The starting design is a 117-residue nanobody modelled against a response regulator from Vannielia litorea.

Target: MTTVLILEDDLEFANLLKMGLESRGHEAEIVRSSHLAIERLEQGGIGMVLADIYIKEGGAPVPDGGLRLTGMITKARLSVRPPDWAKVPVVVITGALPRPGQSEILSVASSLGADGVLAKPFTPDDLHMEMLRLLPEID

Starting design: EVQLVESGGGLVQPGGSLRLSCAASGGTSSTLLFGWFRQAPGKEREFVAAIMQFIGSTAYADSVKGRFTISADNSKNTAYLQMNSLKPEDTAVYYCAKVSSGPDFDWGQGTLVTVSS

Predicted starting complex, target first:
């Protein structure tokens, strides 16, 4: 059983993922900003982060999304005494359609230390397979 | 509306150093990230380095780690790339890129760096 923290502004998609995780005996919690994600991580009990690179608020993109979250987590990993919450795998979610600059932003995310990438569209089964890869002790 | 101006390119001998600058102006959003990319003749554009403004997180391509350092001056909305121990394979047009809050990069025009004897 793993608790997955989902940073996603598309709540219908996030809830679909949550239901898929729960059907496999996991838990999921949904947050909508990198700040809220860090606050939750600091409380403990999160086994994996799934973060959309970009978050919208009121229909407009905001900087408080998954790219920022990835940078914050991986910076904490490089500290002298990394907190336990910074050691969990980070999987970034890319946009649903190909866009100019998508390969470049993925290069940045990977170089920042993201542990995996899931490109939309993907299913709860695809998420499960990524979890098995990153958390080999899940059965 | 957003303009990125690179400077500091030039000809340098192997083992030498250069410092590139990228000044951002225009637009209405603060910068989330500055990036440097490069494109050598006949090759695809490749990632070099990135820095997230304010957080200070940095990322580097493996080929430049330990030799290049990215930094930013938030008050000037400017990013820098210090390039040390330059090699002929670093010869390329270097592009500055900026991300604000959306997925799209804003790109500069590029500055040529030539490393040759």
């Amino acid at each position: 059983m793993t608790t997955v923290l989902i940073l996603e502004d598309d709540l219908e998609f996030a809830n679909l993922l949550k239901m898929g995780l729960e059907s496999r005996g996991h838990e999921a919690e949904i947050v909508r900003s990198s700040h809220l994600a860090i606050e939750r991580l600091e409380q403990g009990g999160i086994g994996m982060v799934l973060a959309d690179i970009y978050i919208k608020e009121g229909g407009a993109p905001v900087p408080d999304g998954g790219l920022r979250l990835t940078g914050m987590i991986t910076k904490a990993r490089l500290s002298v005494r990394p907190p336990d919450w910074a050691k969990v795998p980070v999987v970034v979610i890319t946009g649903a359609l190909p866009r100019p600059g998508q390969s470049e932003i993925l290069s940045v995310a990977s170089s920042l230390g993201a542990d995996g990438v899931l490109a939309k569209p993907f299913t709860p089964d695809d998420l499960h397979m990524e979890m098995l890869r990153l958390l080999p002790e899940i059965d | 509306e957003v303009q990125l101006v690179e400077s500091g390119g030039g000809l340098v001998q192997p083992g030498g150093s250069l410092r590139l600058s990228c000044a951002a102006s225009g637009g209405t959003s603060s910068t989330l990230l500055f990036g440097w990319f490069r494109q050598a003749p006949g090759k695809e554009r490749e990632f070099v380095a990135a820095i997230m403004q304010f957080i200070g997180s940095t990322a580097y391509a493996d080929s430049v780690k330990g030799r290049f350092t990215i930094s930013a001056d938030n008050s000037k909305n400017t990013a820098y790339l210090q390039m040390n121990s330059l090699k002929p394979e670093d010869t390329a047009v270097y592009y500055c890129a900026k991300v604000s809050s959306g997925p799209d990069f804003d790109w500069g025009q590029g500055t040529l760096v030539t490393v040759s004897s």

All structures and outcomes are computed predictions, and no binding has been measured. Numbering is sequential along each chain rather than following an antibody scheme.

The binder sits on a largely helical surface. Its CDR2 residues M52, I55 and S57 lie along the target helix spanning L67 to K75, while F47, A50 and A59 cover the target stretch from S107 to L112. Target E104 forms a salt bridge with binder R45 and is flanked by binder F37, F105 and W107. CDR3 also reaches target loop residues Y54, P61 and V62. Each variant is built on and compared with the incumbent, the best design so far.

## L32Q+G102M

Binder L32 in CDR1 grazes target P63, L67 and R68, and G102 in CDR3 grazes target P61. In the L32Q+G102M variant, predicted recognition of the target is far poorer than in the starting design. No reliable pose emerges, so the effects of added polarity at 32 and added bulk at 102 remain unresolved.

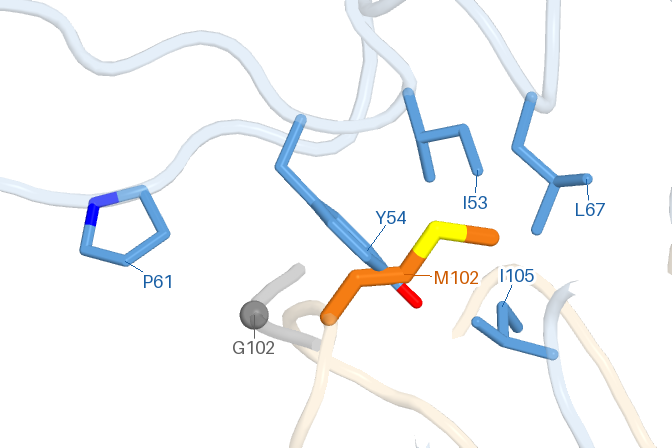
G102M is overlaid on the earlier design's pose, with the old side chain gray, the new one orange, and target I53, Y54, P61, L67 and I105 blue. Each close-up shows one of several predicted models, with close polar atoms joined by dashes; the text goes by what most predictions agree on, which may be fewer bonds.

## G102L

Leucine replaces binder G102, which has only a glancing contact with target P61. With G102L in place, predicted binding falls. The leucine rests against target L67 and I105, and binder F105 gains target G101. The added contacts do not explain the decline; a bulky residue may distort a loop that glycine leaves flexible.

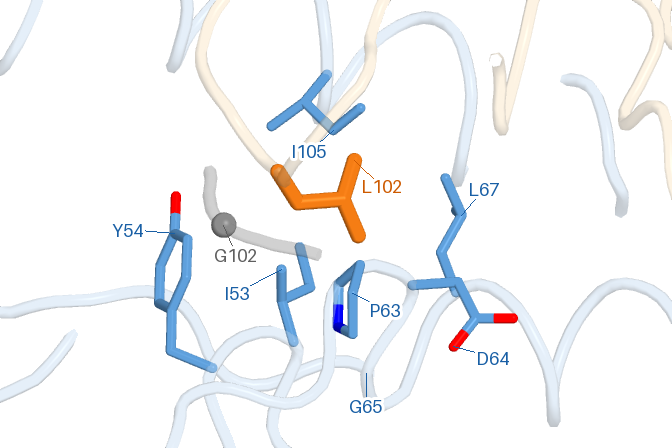
G102L is shown with target Y54, P63, L67 and I105.

## A59Q+D104S

Binder A59 in CDR2 sits against target S111 and L112, while D104 in CDR3 skims target P100. For the A59Q+D104S variant, the interface is predicted to bind far worse, and the binder cannot be placed with confidence. Crowding at 59 or loss of charge at 104 could be responsible.

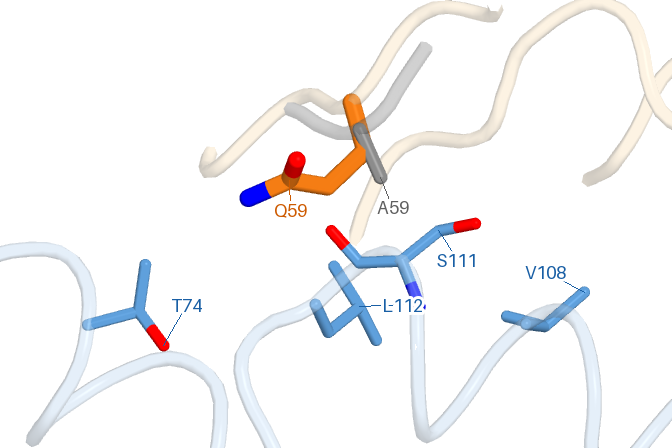
A59Q is shown with target T74, V108, S111 and L112.

## I55V

Binder I55 in CDR2 contacts target M72 and hydrogen-bonds through its backbone to target K75. In the I55V variant, predicted recognition is about equal to that of the incumbent, which is retained. Valine preserves both interactions, and binder M52 gains target G71. Isoleucine's extra methyl group appears dispensable.

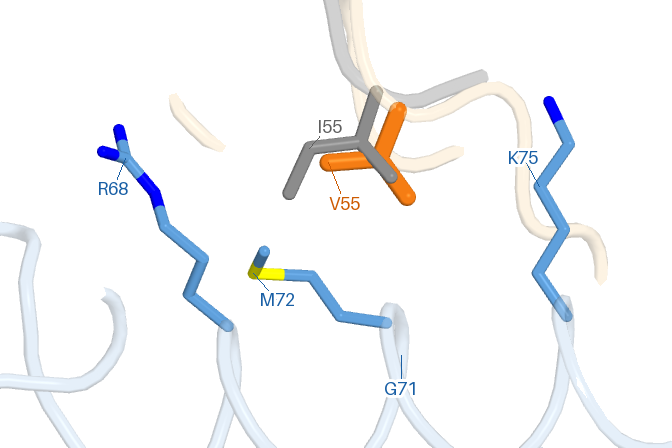
I55V is shown with target R68, G71, M72 and K75.

## V99L+G102S

In CDR3, V99 lightly touches target I105, as G102 does target P61. With V99L+G102S in place, predicted binding rises, and this variant becomes the incumbent. Binder L99 and L32 now rest on target P63, which S102 also brushes. Better nonpolar coverage of the proline may help, although neither substitution is tested alone.

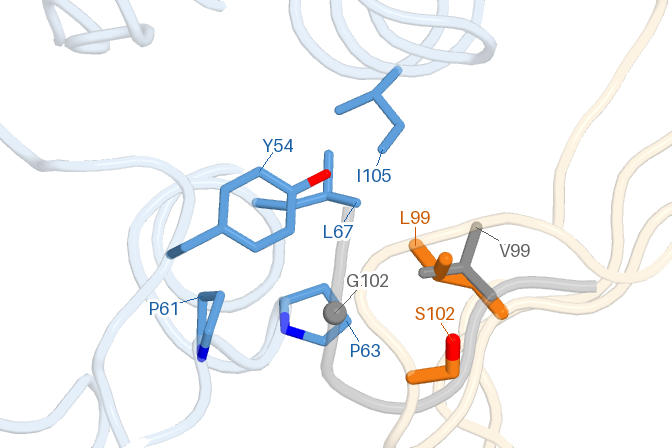
V99L+G102S is shown with target Y54, P61, P63, L67 and I105.

## I55W+S57F

Binder I55 contacts target G71, M72 and K75, and its CDR2 neighbor S57 hydrogen-bonds to the backbone of target G71. For the I55W+S57F variant, the modelled interface binds far worse. W55 shifts to target D64 and R68, F57 covers target G71 and M72, and binder M52 gains target L67. The hydrogen bonds to target G71 and K75 disappear, suggesting that the large rings disturb how CDR2 sits on the helix.

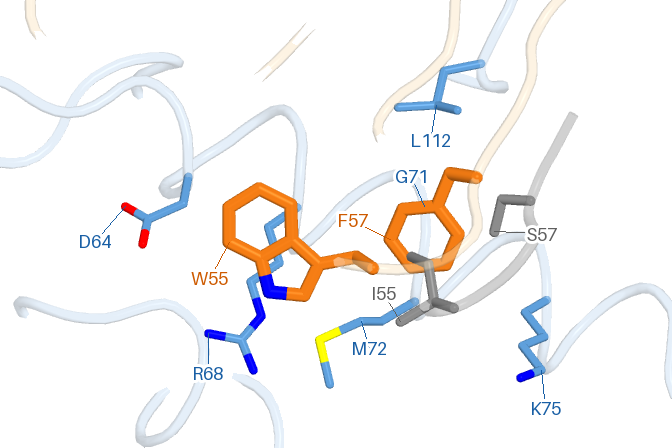
I55W+S57F is shown with target D64, R68, G71, M72 and K75.

## I55Q+A59N

Binder I55 lies on target G71 and M72 and bonds to target K75, while A59 meets target S111 and L112. In the I55Q+A59N variant, computed recognition is far poorer than in the incumbent. There is no dependable pose to inspect, but burying polar amides against these mostly nonpolar patches is plausibly costly.

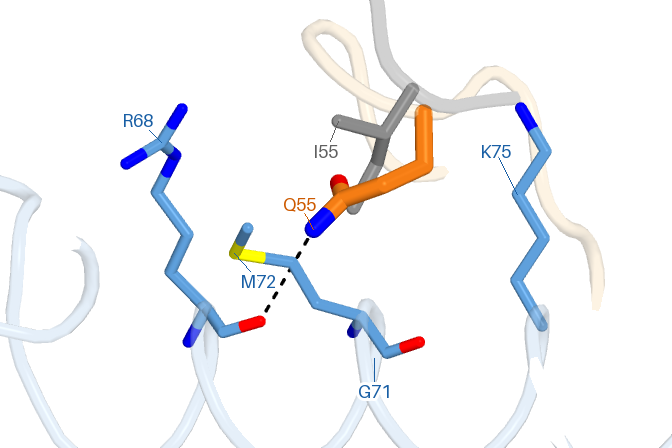
I55Q is shown with target R68, G71, M72 and K75.

## F105A

Binder F105 in CDR3 lies against target E104 and I105. With F105A in place, predicted binding falls sharply, and no convincing complex forms. Alanine probably leaves a gap where the ring covers the target's isoleucine and the nonpolar stem of its glutamate.

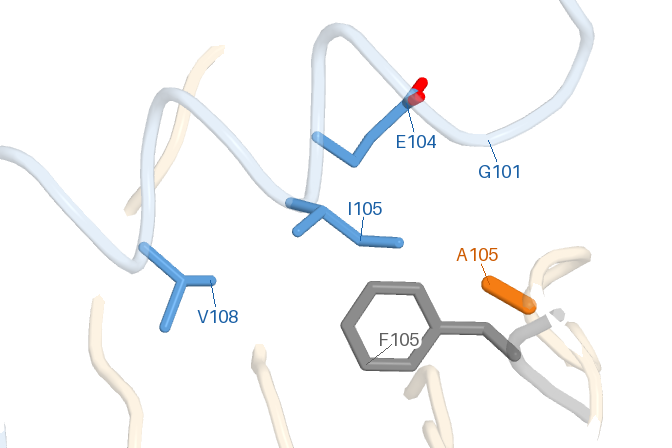
F105A is shown with target G101, E104, I105 and V108.

## S57F

Binder S57 both touches target G71 and hydrogen-bonds to its backbone. For the S57F variant, the interface is predicted to bind worse. The ring reaches target T74, K75, L78 and L112 but gives up G71, perhaps because it is too large to settle there. The decline is smaller than with I55W+S57F, implying that tryptophan adds to the loss in that pair.

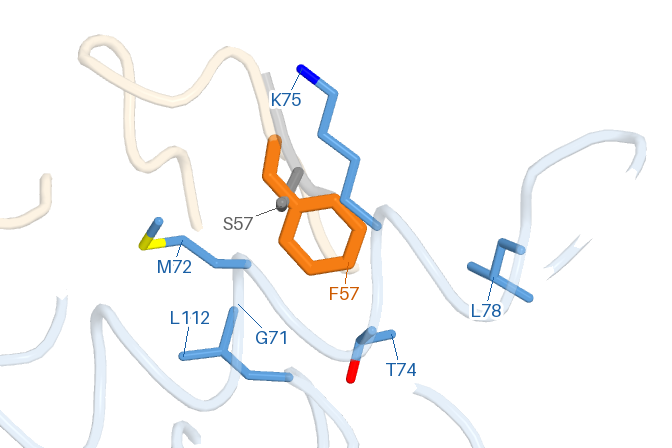
S57F is shown with target G71, T74, K75, L78 and L112.

## A59Q

The methyl group of binder A59 sits against target S111 and L112. In the A59Q variant, predicted recognition is far poorer than in the incumbent, and the binder's placement is uncertain. Glutamine alone is enough to cause a large loss, consistent with a tight space that also suits asparagine poorly.

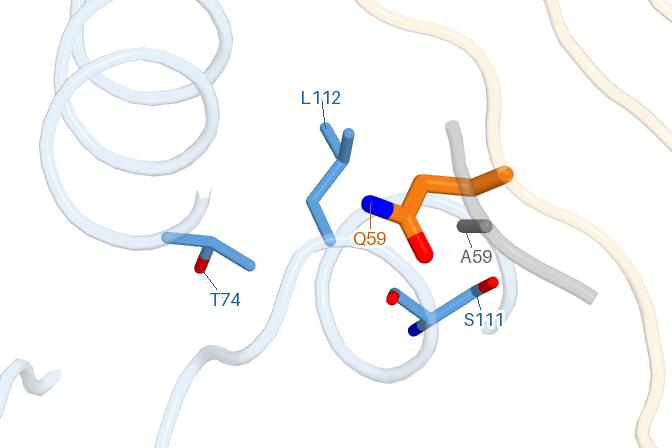
A59Q is shown with target T74, S111 and L112.

## S57L

Leucine replaces binder S57, the hydrogen-bond partner of target G71. With S57L in place, predicted binding rises, and the substitution is carried forward. L57 loses the bond but stays on target G71 and adds T74 and L112. Binder F54 gains target R68 and M72, binder M52 trades target R68 for G71, and binder L32 and L99 no longer pack against target P63. Leucine apparently fills the space beside the helical glycine better than either serine or a rigid phenyl ring.

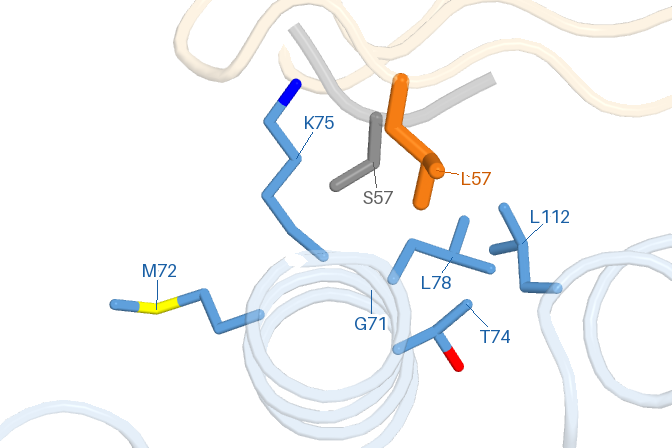
S57L is shown with target G71, M72, T74 and L112.

## M52I+S101D

Binder M52 in CDR2 contacts target G71 and L112, while S101 in CDR3 skims target P61, V62 and P63. For the M52I+S101D variant, the computed interface binds far worse. I52 keeps only target L112, D101 grazes target P61, and binder L32 moves from target R68 to P63. Either the shorter, branched side chain at 52 or a charge beside the nonpolar target loop could account for the loss.

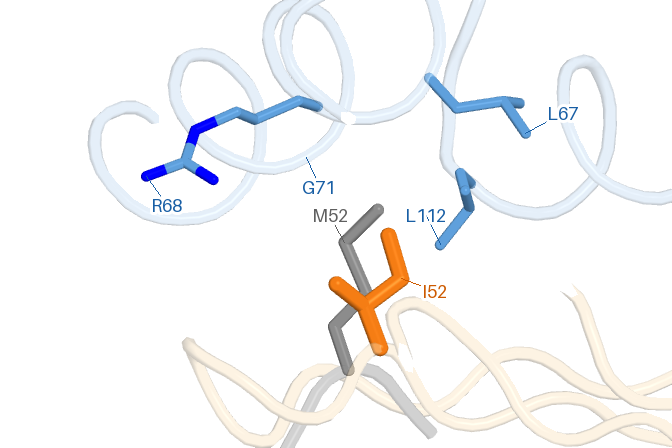
M52I is shown with target L67, R68, G71 and L112.

## G56D+L99V

Binder G56 in CDR2 makes marginal contact with target K75, as L99 does with target L67. In the G56D+L99V variant, predicted recognition is improved over the incumbent, which it replaces. D56 hydrogen-bonds through its backbone to target K75, while the restored V99 has no persistent contact. Binder M52 gains target L67, and binder S102 settles on target P61. A negative charge near the lysine may help, but no salt bridge appears and the effect of G56D is not isolated.

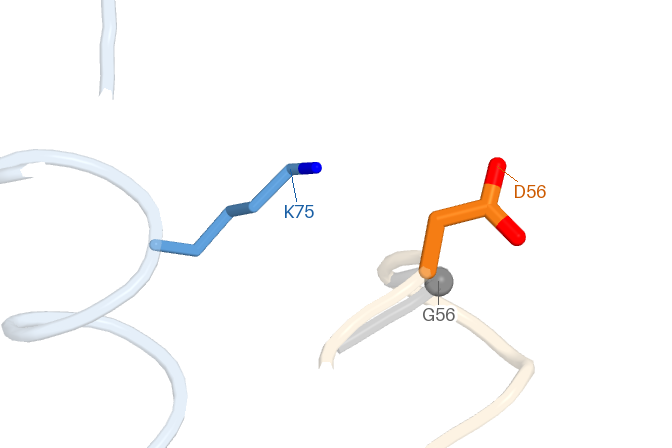
G56D is shown with target K75.

## S100W+P103Y

In CDR3, S100 brushes target P63 and P103 rests on target Y54. With S100W+P103Y in place, predicted binding falls steeply. W100 finds no stable partner, whereas Y103 contacts target I53, Y54, P61, V62 and I105 and hydrogen-bonds to the target backbone. Binder S101 and F105 also gain contacts, but L32, M52 and I55 lose their packing against target R68, G71 and K75, respectively. A bulkier CDR3 lacking its proline may pull the binder off that helix.

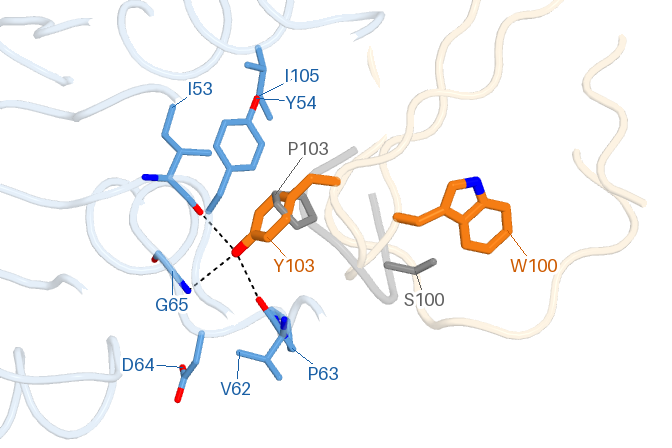
S100W+P103Y is shown with target I53, Y54, V62, P63 and I105.

## M52Y+F54W

In CDR2, M52 contacts target L67, G71 and L112, and F54 lies on target R68 and M72. For the M52Y+F54W variant, the interface is predicted to bind worse. Y52 hydrogen-bonds to the target backbone at V108 and L112, while W54 takes over the methionine's partners and bonds to the backbone of target R68. Contacts form with target G101 and Q102, but binder L32, D56 and L57 lose their interactions with target R68, K75 and G71, respectively. The larger rings may displace their neighbors.

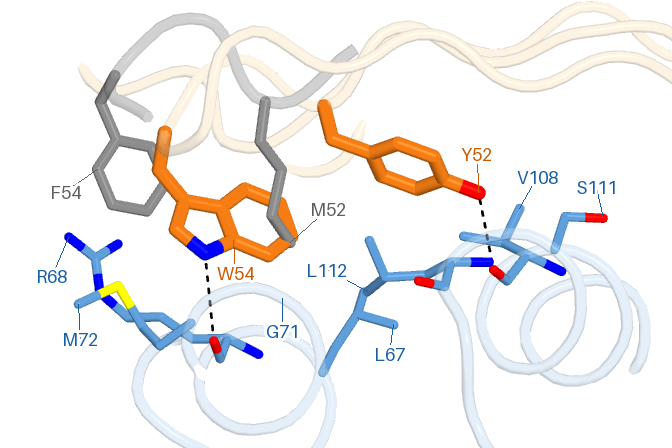
M52Y+F54W is shown with target L67, R68, G71, M72, V108 and L112.

## The best design and what the predictions favor

The best design carries G56D+S57L+G102S relative to the start. It is predicted to bind far better than the starting design, and its interface is modelled with confidence.

Final design: EVQLVESGGGLVQPGGSLRLSCAASGGTSSTLLFGWFRQAPGKEREFVAAIMQFIDLTAYADSVKGRFTISADNSKNTAYLQMNSLKPEDTAVYYCAKVSSSPDFDWGQGTLVTVSS

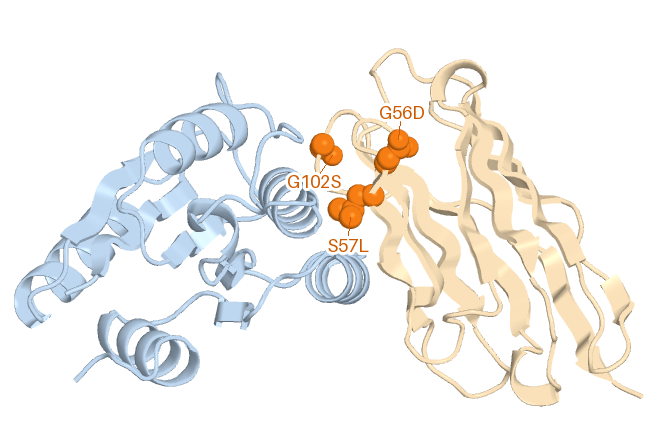
The final complex is shown with the target pale blue, the binder pale orange, and side chains that differ from the start as orange spheres.

The predictions favor moderately sized hydrophobic side chains in CDR2. These are leucine at 57 against target G71, T74 and L112, and isoleucine or valine at 55 against target M72, with a small alanine at 59 beside target S111. Methionine at 52, phenylalanine at 54 and aspartate at 56 complete this face, though their support comes from paired substitutions. The binder backbone at 55 and 56 holds target K75.

In CDR3, the predictions favor keeping the aromatic F105 against target E104, I105 and V108, alongside framework F37, R45, F47 and W107, which are not varied. The best design also has a small residue at 102, proline at 103 on target Y54, and a salt bridge from binder D104 to target R99.

The predictions disfavor removing the ring at binder position 105, or placing an amide at 59, aromatic rings at 55 and 57, or bulk at 102. Larger side chains that gain local contacts while loosening the hold on the target helix from L67 to K75 tend to lower predicted binding.